User: The target is ferrous iron transport protein A from Anaerolinea.

Target sequence: MFPGKRALIAGIGDLPDEQTHRLQAYGILPGRLVRVLSKRPMVIVQVEQTELALEESVARQIFIAQENNLI

Starting minibinder: SLLFDSLSPEAKKVVEEILAVFREIRKAGPEERSDKLKREEIEVIIEILENIREKFGDDAFLILLKEAIPVFEKILNQ

Here is the predicted structure of the unmutated complex.
């Protein structure tokens, strides 16, 4: 996926329940838009009006519609 | 549906995945969203439909378009 391109979230893959719920609370939910703002030093994503810093392993578990992974 | 059954296995898998996302959008409770965000969400869904039409043809596109209409209504009415 190209940096800055908007994508439609399909779901969250294999993460501990606590991490999954935390992402969901920030709006990482099916049908929400996400975009990658930066990949280094951490993966920075924008969901609505919130920017989140994610470990690469966490960001890889965000799946987008029609594509495989966010990163 | 008869149209869905006619799709290739690859097209069926992708269409089913997108329909599952549509179901989750419709199932979700209402949430207030800006007009700009609503428009962006609809635009991305339209882009997905266009990509499906290009890759898998009109049948896959029409199946998804039919189910996208109530999704657009949900988004616009939040």
């Amino acid at each position: 996926m190209f940096p800055g391109k908007r994508a439609l979230i399909a779901g969250i893959g294999d993460l501990p329940d606590e991490q999954t719920h935390r992402l969901q609370a920030y709006g990482i939910l099916p049908g929400r838009l996400v975009r990658v703002l930066s990949k280094r030093p951490m993966v920075i994503v924008q969901v609505e009006q919130t920017e989140l810093a994610l470990e690469e392993s966490v960001a890889r578990q965000i799946f987008i519609a029609q594509e495989n992974n966010l990163i | 549906s008869l149209l869905f059954d006619s799709l290739s296995p690859e097209a069926k898998k992708v269409v089913e995945e997108i329909l599952a996302v549509f179901r989750e959008i419709r199932k979700a409770g209402p949430e207030e969203r800006s007009d700009k965000l609503k428009r962006e969400e609809i635009e991305v869904i339209i882009e997905i439909l266009e990509n499906i039409r290009e890759k898998f043809g009109d049948d896959a596109f029409l199946i998804l378009l039919k189910e996208a209409i109530p999704v657009f209504e949900k988004i616009l009415n939040q």

All structures and outcomes here come from computation, with nothing measured by experiment.

For the first round, describe the change in predicted affinity from mutating the binder's Ala28 to Arg.

Advisor: Predicted affinity rises, and this design becomes the parent for further mutations. Ala28, in a loop, has no steady target contact, while Arg sits near the target's like-charged Arg32. That hardly explains a gain, which may instead come from binder Val44 newly packing against target Ala7 and Leu8.

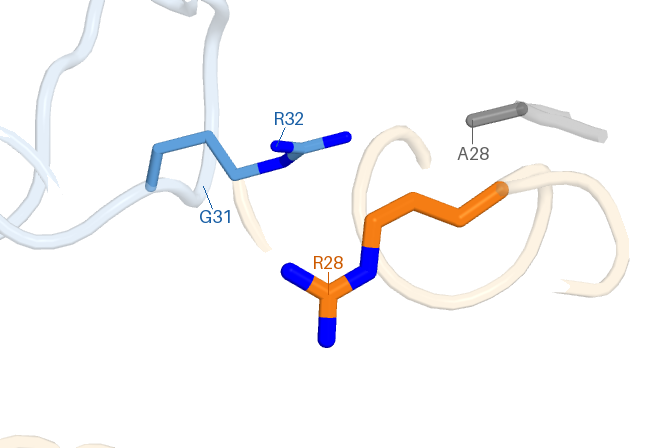
Ala28 to Arg, with the old side chain gray, the new one orange, and target Gly31 and Arg32 blue. These views use one predicted model apiece and draw its polar contacts as dashes; the description keeps to bonds found in a majority of the models.

User: Should I worry about binding if Lys13 goes to Arg?

Advisor: No, predicted binding is about the same, so the parent stays. Neither side chain makes lasting contact with the target from this spot on helix 2.

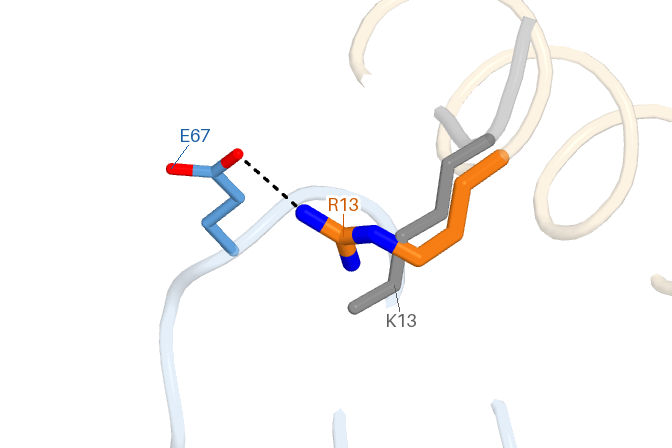
Lys13 to Arg, with target Glu67.

User: If the parent acquires Glu24 to Arg and Arg33 to Leu, which way does binding move?

Advisor: Far downward, the predictions say. In the parent, Glu24 on helix 2 rests against target Pro30, and loop residue Arg33 forms a salt bridge with target Glu48. Leucine cannot keep that bridge, but the variant cannot be placed reliably, so the cause is uncertain.

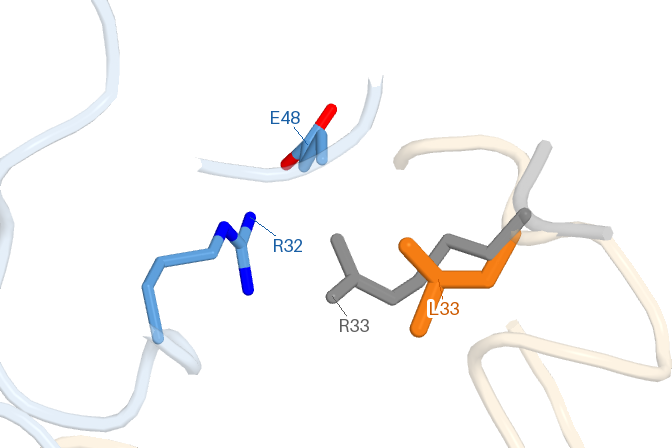
Arg33 to Leu, with target Arg32 and Glu48.

User: Describe the effect of Ile48 to Phe with Ile52 to Arg.

Advisor: Predicted affinity falls sharply. On helix 3, Ile48 packs against target Leu8, whereas Phe lies against Gln66. Arg52 hydrogen-bonds to the backbone of that glutamine, which Ile52 only grazes, and binder Val44 loses target Ala7. The lost nonpolar packing may outweigh the new bond.

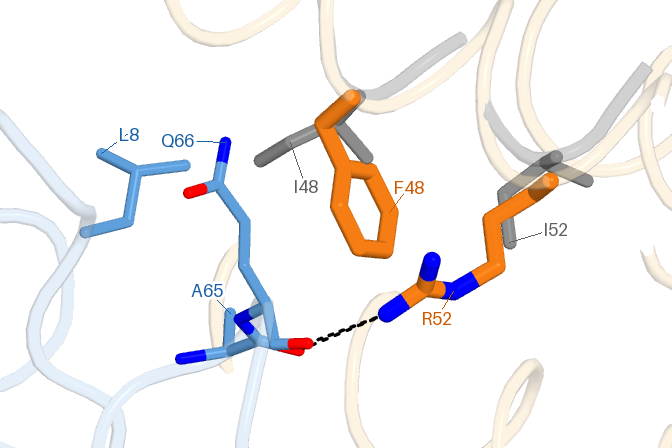
Ile48 to Phe and Ile52 to Arg, with target Leu8, Ala65 and Gln66.

User: Should I worry about Glu40 to Pro, Glu43 to Tyr and Ile52 to His together?

Advisor: Yes, binding is predicted to worsen greatly, and no dependable pose emerges. Both parent glutamates form salt bridges with target Arg6, while Ile52 brushes target Gln66. Removing those charges and putting proline into helix 3 are plausible causes that this round cannot separate.

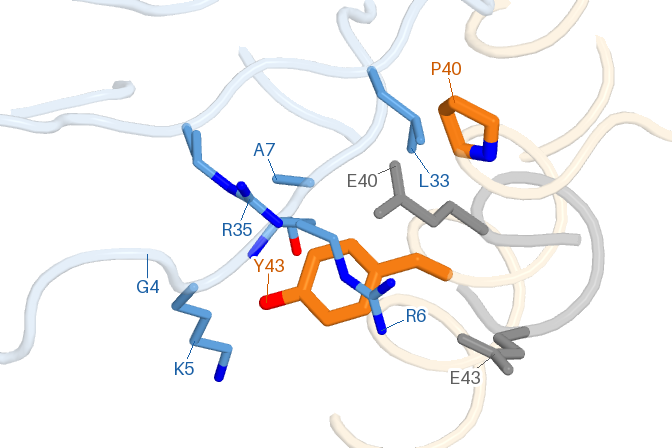
Glu40 to Pro and Glu43 to Tyr, laid onto the parent's pose, with target Arg6, Leu33 and Arg35.

User: Suppose the parent gains Leu3 to Glu, Val14 to Lys and Glu24 to Ala. Where does binding go?

Advisor: Upward, by prediction, and all three enter the parent. Unlike valine, the long Lys14 on helix 2 reaches the target, hydrogen-bonding to the Ala65 backbone. Ala24 keeps the contact with target Pro30, and position 3 on helix 1 stays out of contact. Binder Leu37 and Glu40 also replace Glu41 against target Leu33. The new hydrogen bond may help, but no mutation is tested alone.

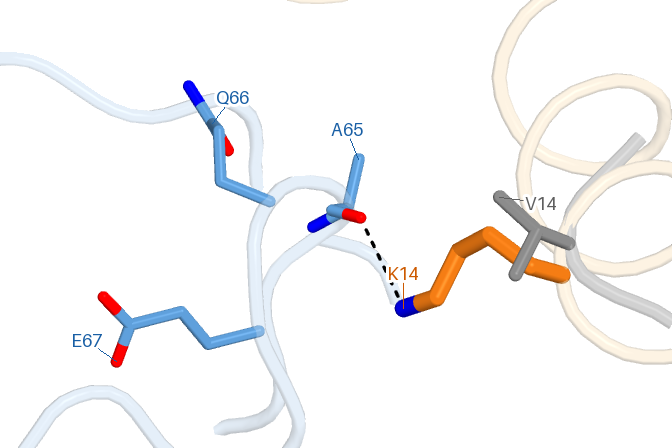
Val14 to Lys, with target Ala65, Gln66 and Glu67.

User: How does predicted affinity change with Leu37 to Asn?

Advisor: Predicted affinity falls. Leu37 on helix 3 lies against target Leu33 and Glu48, whereas the polar Asn only skims Leu33. A new salt bridge from binder Glu47 to target Lys5 apparently fails to repay the lost packing.

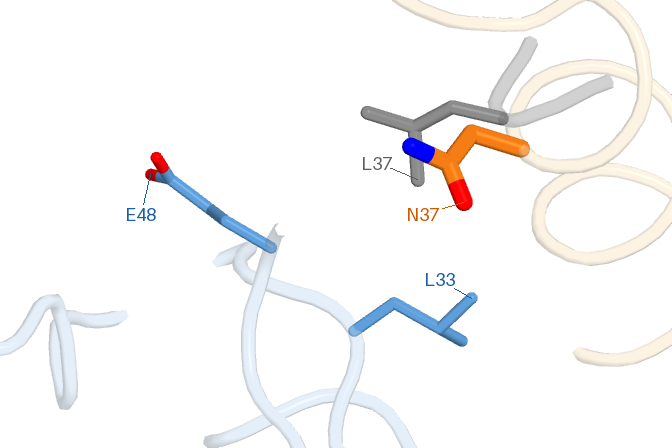
Leu37 to Asn, with target Leu33 and Glu48.

User: Is Glu16 to Asp with Glu17 to Thr a cause for concern?

Advisor: No, the pair is expected to enhance binding, and both join the parent. Neither helix 2 glutamate has a steady target contact, nor does Asp16, while Thr17 lightly touches target Ala10 and Ala65. A small, uncharged residue may suit those alanines, though such faint contacts explain little.

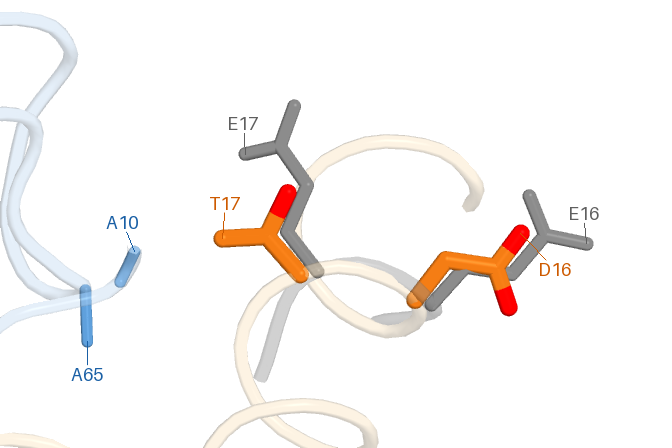
Glu17 to Thr and Glu16 to Asp, with target Ala10 and Ala65.

User: If the parent takes Val21 to Met, which direction does binding move?

Advisor: Downward, in the prediction. Val21 on helix 2 sits against Leu8 and Ala10 of a target strand. Met keeps Leu8 but trades Ala10 for Gly31 and Ala65, and binder Val44 loses target Ala7. The compact valine seems the better fit.

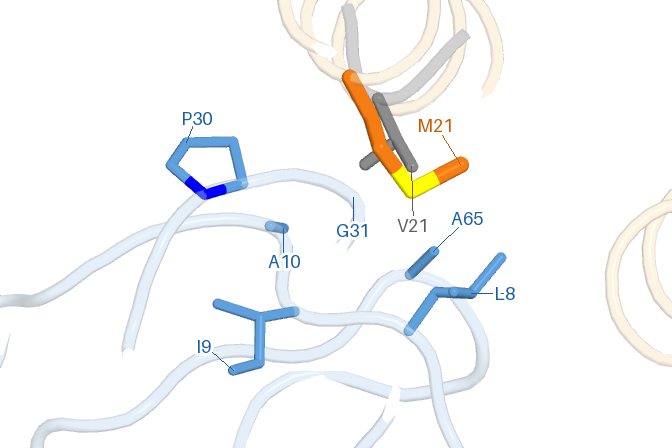
Val21 to Met, with target Leu8, Ala10, Gly31 and Ala65.

User: Describe what follows from Glu40 to Gln and Glu43 to Lys.

Advisor: Predicted affinity holds steady, and the parent is kept. Glu40 touches target Leu33 and pairs with Arg35; Gln instead packs against target Arg6 and hydrogen-bonds to it. Lys43 has no stable contact, and the bridges from binder positions 43 and 47 to Arg6 disappear. The glutamine may compensate, or those bridges may contribute little.

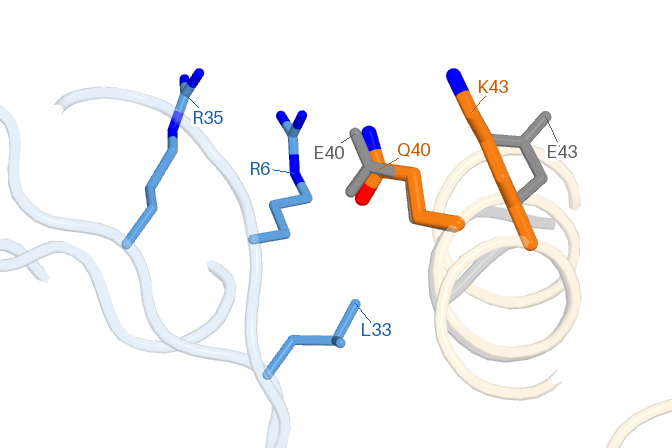
Glu40 to Gln and Glu43 to Lys, with target Arg6, Leu33 and Arg35.

User: Should Arg33 to His with Glu41 to Tyr worry me?

Advisor: No, the pair seems to leave predicted binding alone, and is not kept. Glu41 on helix 3 lies near the target's like-charged Glu48. Tyr hydrogen-bonds to that residue and to the target backbone at Gly31 and Leu33, while packing against Leu8, Arg32 and Leu33. However, His33 gives up the bridge to target Glu48, and binder Glu31 loses its bridge to Arg32, so gains and losses may cancel.

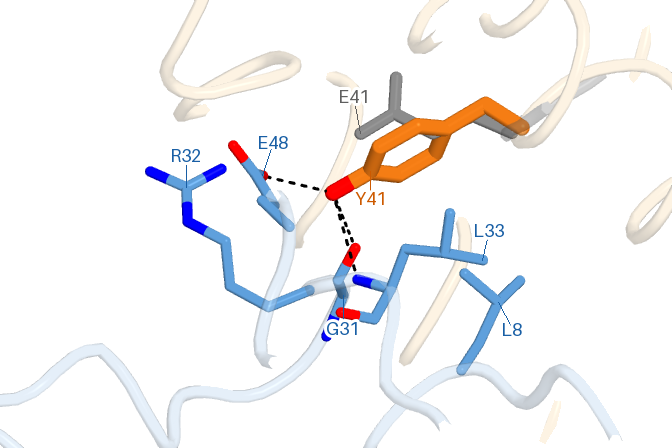
Glu41 to Tyr, with target Leu8, Gly31, Arg32, Leu33 and Glu48.

User: Imagine the parent with Glu41 to Arg and Ile48 to Tyr. Which way does binding go?

Advisor: Steeply downward, as modelled. Arg41 removes the like-charge pairing with target Glu48 and meets Leu33. Tyr48 keeps isoleucine's contact with target Gln66 and adds packing and a backbone hydrogen bond at Ala65. Meanwhile, binder Lys14 loses its own bond to Ala65, and binder Val21 leaves target Leu8. Both designs with an aromatic residue at 48 fare badly, suggesting crowding, though each carries another mutation.

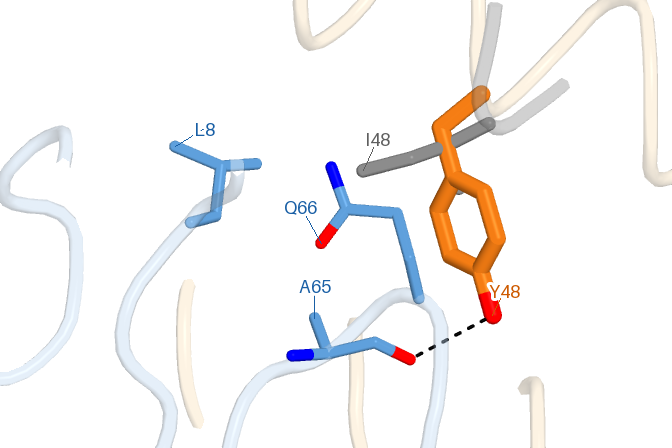
Ile48 to Tyr, with target Leu8, Ala65 and Gln66.

User: Describe the result of Lys14 to Val, Arg28 to Gly and Arg33 to Glu.

Advisor: Predicted affinity falls. Val14 loses the hydrogen bond to target Ala65 and merely grazes Gln66. Gly28 and Glu33 make no steady contacts, and the loop's salt bridges to target Glu48 and Arg32 both vanish. These losses probably outweigh any relief from removing positive charges near Arg32.

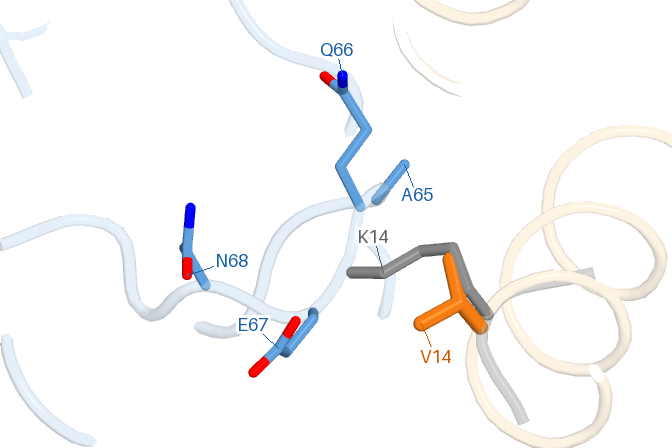
Lys14 to Val, with target Ala65, Gln66, Glu67 and Asn68.

User: Do I need to worry about Ile18 to Met with Glu43 to Phe?

Advisor: No, computed binding is much the same, so the parent stands. On helix 2, Ile18 brushes target Ala65, and Met adds only a light touch on Leu8. Phe43 loses the bridge to target Arg6, but binder Glu40 switches from target Arg35 to Arg6, perhaps covering the loss.

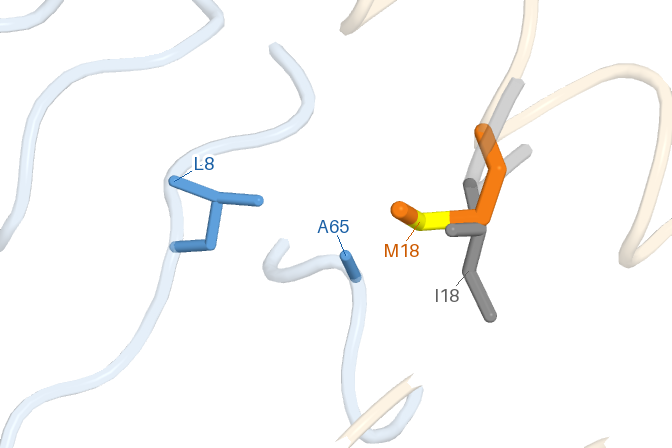
Ile18 to Met, with target Leu8 and Ala65.

User: If the parent acquires Asp16 to Ser and Glu31 to Lys, where does binding move?

Advisor: Probably nowhere; the prediction stays flat and neither is kept. Position 16 remains out of contact. In the loop, Glu31 pairs with target Arg32 but also lies near the negative Glu48, which Lys only just reaches. Losing an attraction along with a repulsion may even out.

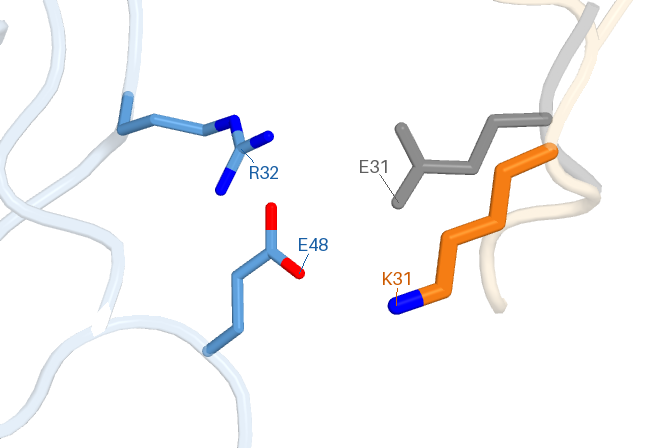
Glu31 to Lys, with target Arg32 and Glu48.

User: What change comes from Ala24 to Leu and Ile25 to Tyr?

Advisor: Predicted affinity drops a long way. These helix 2 positions still meet target Pro30 and Gly31, respectively, but binder Leu37 and Glu40 come off target Leu33, and binder Val44 off target Ala7. The added bulk may shift the binder and unsettle helix 3, despite new hydrogen bonds elsewhere.

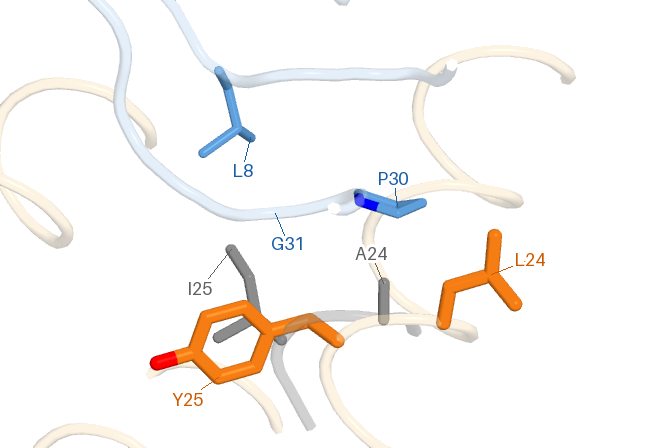
Ala24 to Leu and Ile25 to Tyr, with target Leu8, Pro30 and Gly31.

User: Should I be concerned about Val44 to Met?

Advisor: Yes, binding is predicted to become far weaker. Val44 on helix 3 nestles among target Arg6, Ala7, Leu8 and Leu33. Met keeps these and reaches Gln66, but binder Leu37 and Glu40 lose Leu33, and Glu40 replaces Glu43 in pairing with Arg6. The site appears too tight for the longer side chain.

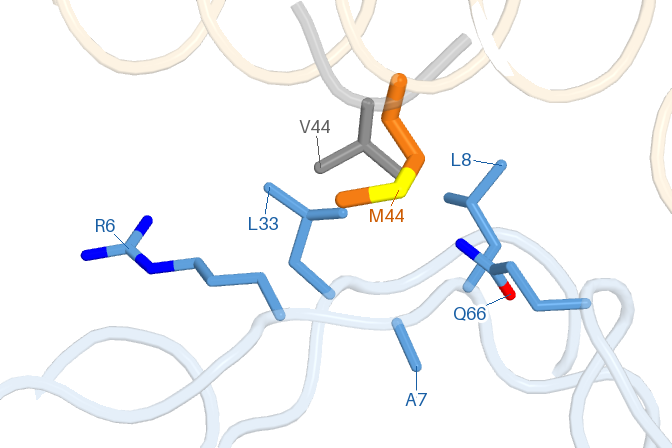
Val44 to Met, with target Arg6, Ala7, Leu8, Leu33 and Gln66.

User: Suppose the parent takes Glu41 to Asp. Which direction does binding go?

Advisor: Downward, according to the prediction. Asp no longer sits near target Glu48, and instead bridges to Arg6 and touches Leu33. Its binder neighbour Glu40 loses both target Leu33 and the bridge to Arg35. Other variants tolerate those losses, so the contacts leave this drop unexplained.

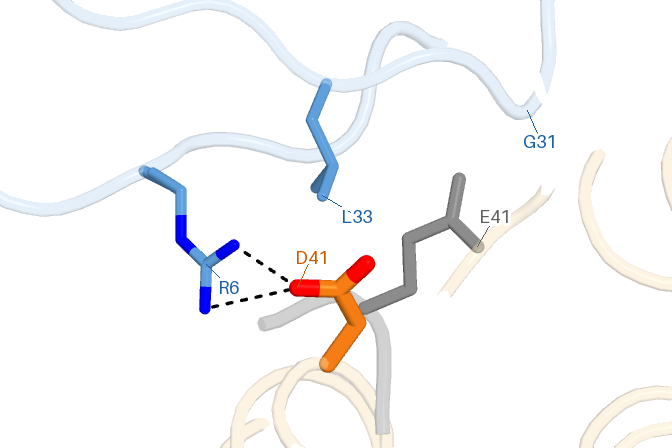
Glu41 to Asp, with target Arg6, Gly31 and Leu33.

User: Describe the change resulting from Glu41 to Gln.

Advisor: Predicted affinity holds steady, leaving the parent in place. Gln removes the negative charge near target Glu48, hydrogen-bonds to the Gly31 backbone and packs against Leu33. Binder Leu37 and Glu40 lose that same leucine, so this looks like an even exchange.

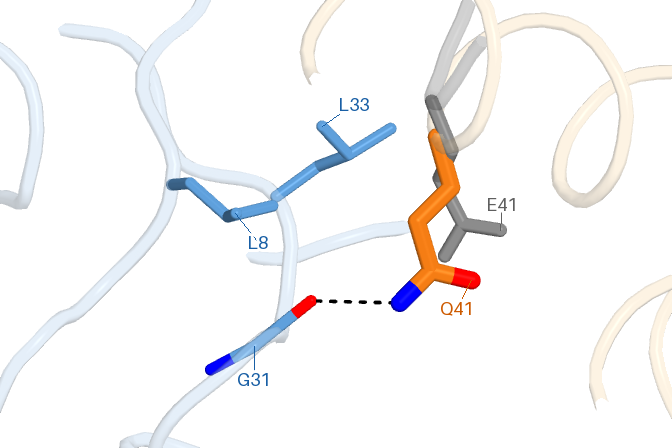
Glu41 to Gln, with target Leu8, Gly31 and Leu33.

User: Which design is best overall?

Advisor: The parent from round eight, which is predicted to bind far better than the start. It carries Leu3 to Glu, Val14 to Lys, Glu16 to Asp, Glu17 to Thr, Glu24 to Ala and Ala28 to Arg.

Final sequence: SLEFDSLSPEAKKKVDTILAVFRAIRKRGPEERSDKLKREEIEVIIEILENIREKFGDDAFLILLKEAIPVFEKILNQ

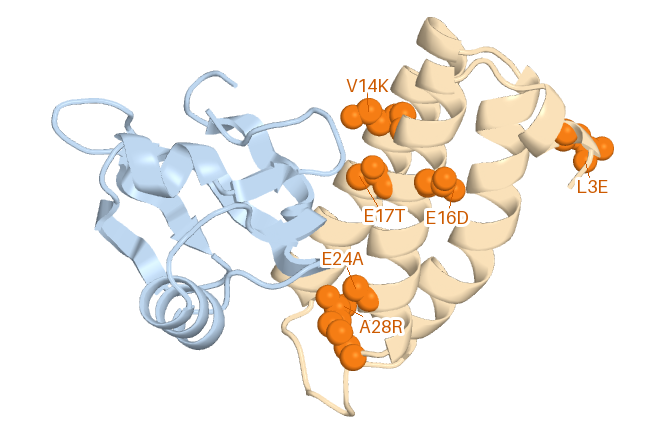
The final complex, with the target pale blue, the binder pale orange, and side chains that differ from the start as orange spheres.

User: What does this target want from a binder?

Advisor: The predictions favor compact nonpolar side chains against the target's strands: binder Val21 on Leu8 and Ala10, Ile25 on Gly31, Leu37 on Leu33, Ile45 on Leu8, and Val44 among Arg6, Ala7, Leu8 and Leu33. Binder Ala24 and Ile48 extend this packing to target Pro30 and Gln66.

Around that core, the favored design has Lys14 donating a hydrogen bond to the target's Ala65 backbone, a small neutral Thr17, and Arg28, the only one of these shown to help alone. Binder Glu40, Glu43 and Glu47 face target Arg35 and Arg6, while binder Glu31 and Arg33 pair with target Arg32 and Glu48, although these salt bridges often appear replaceable.

The predictions argue against Met at 21 or 44, Asn at 37 and Asp at 41. Less certainly, since the mutations come in combinations, they disfavor aromatics at 48, extra bulk at 24 and 25, and proline in helix 3. Preserving the close nonpolar fit seems to matter more than adding contacts.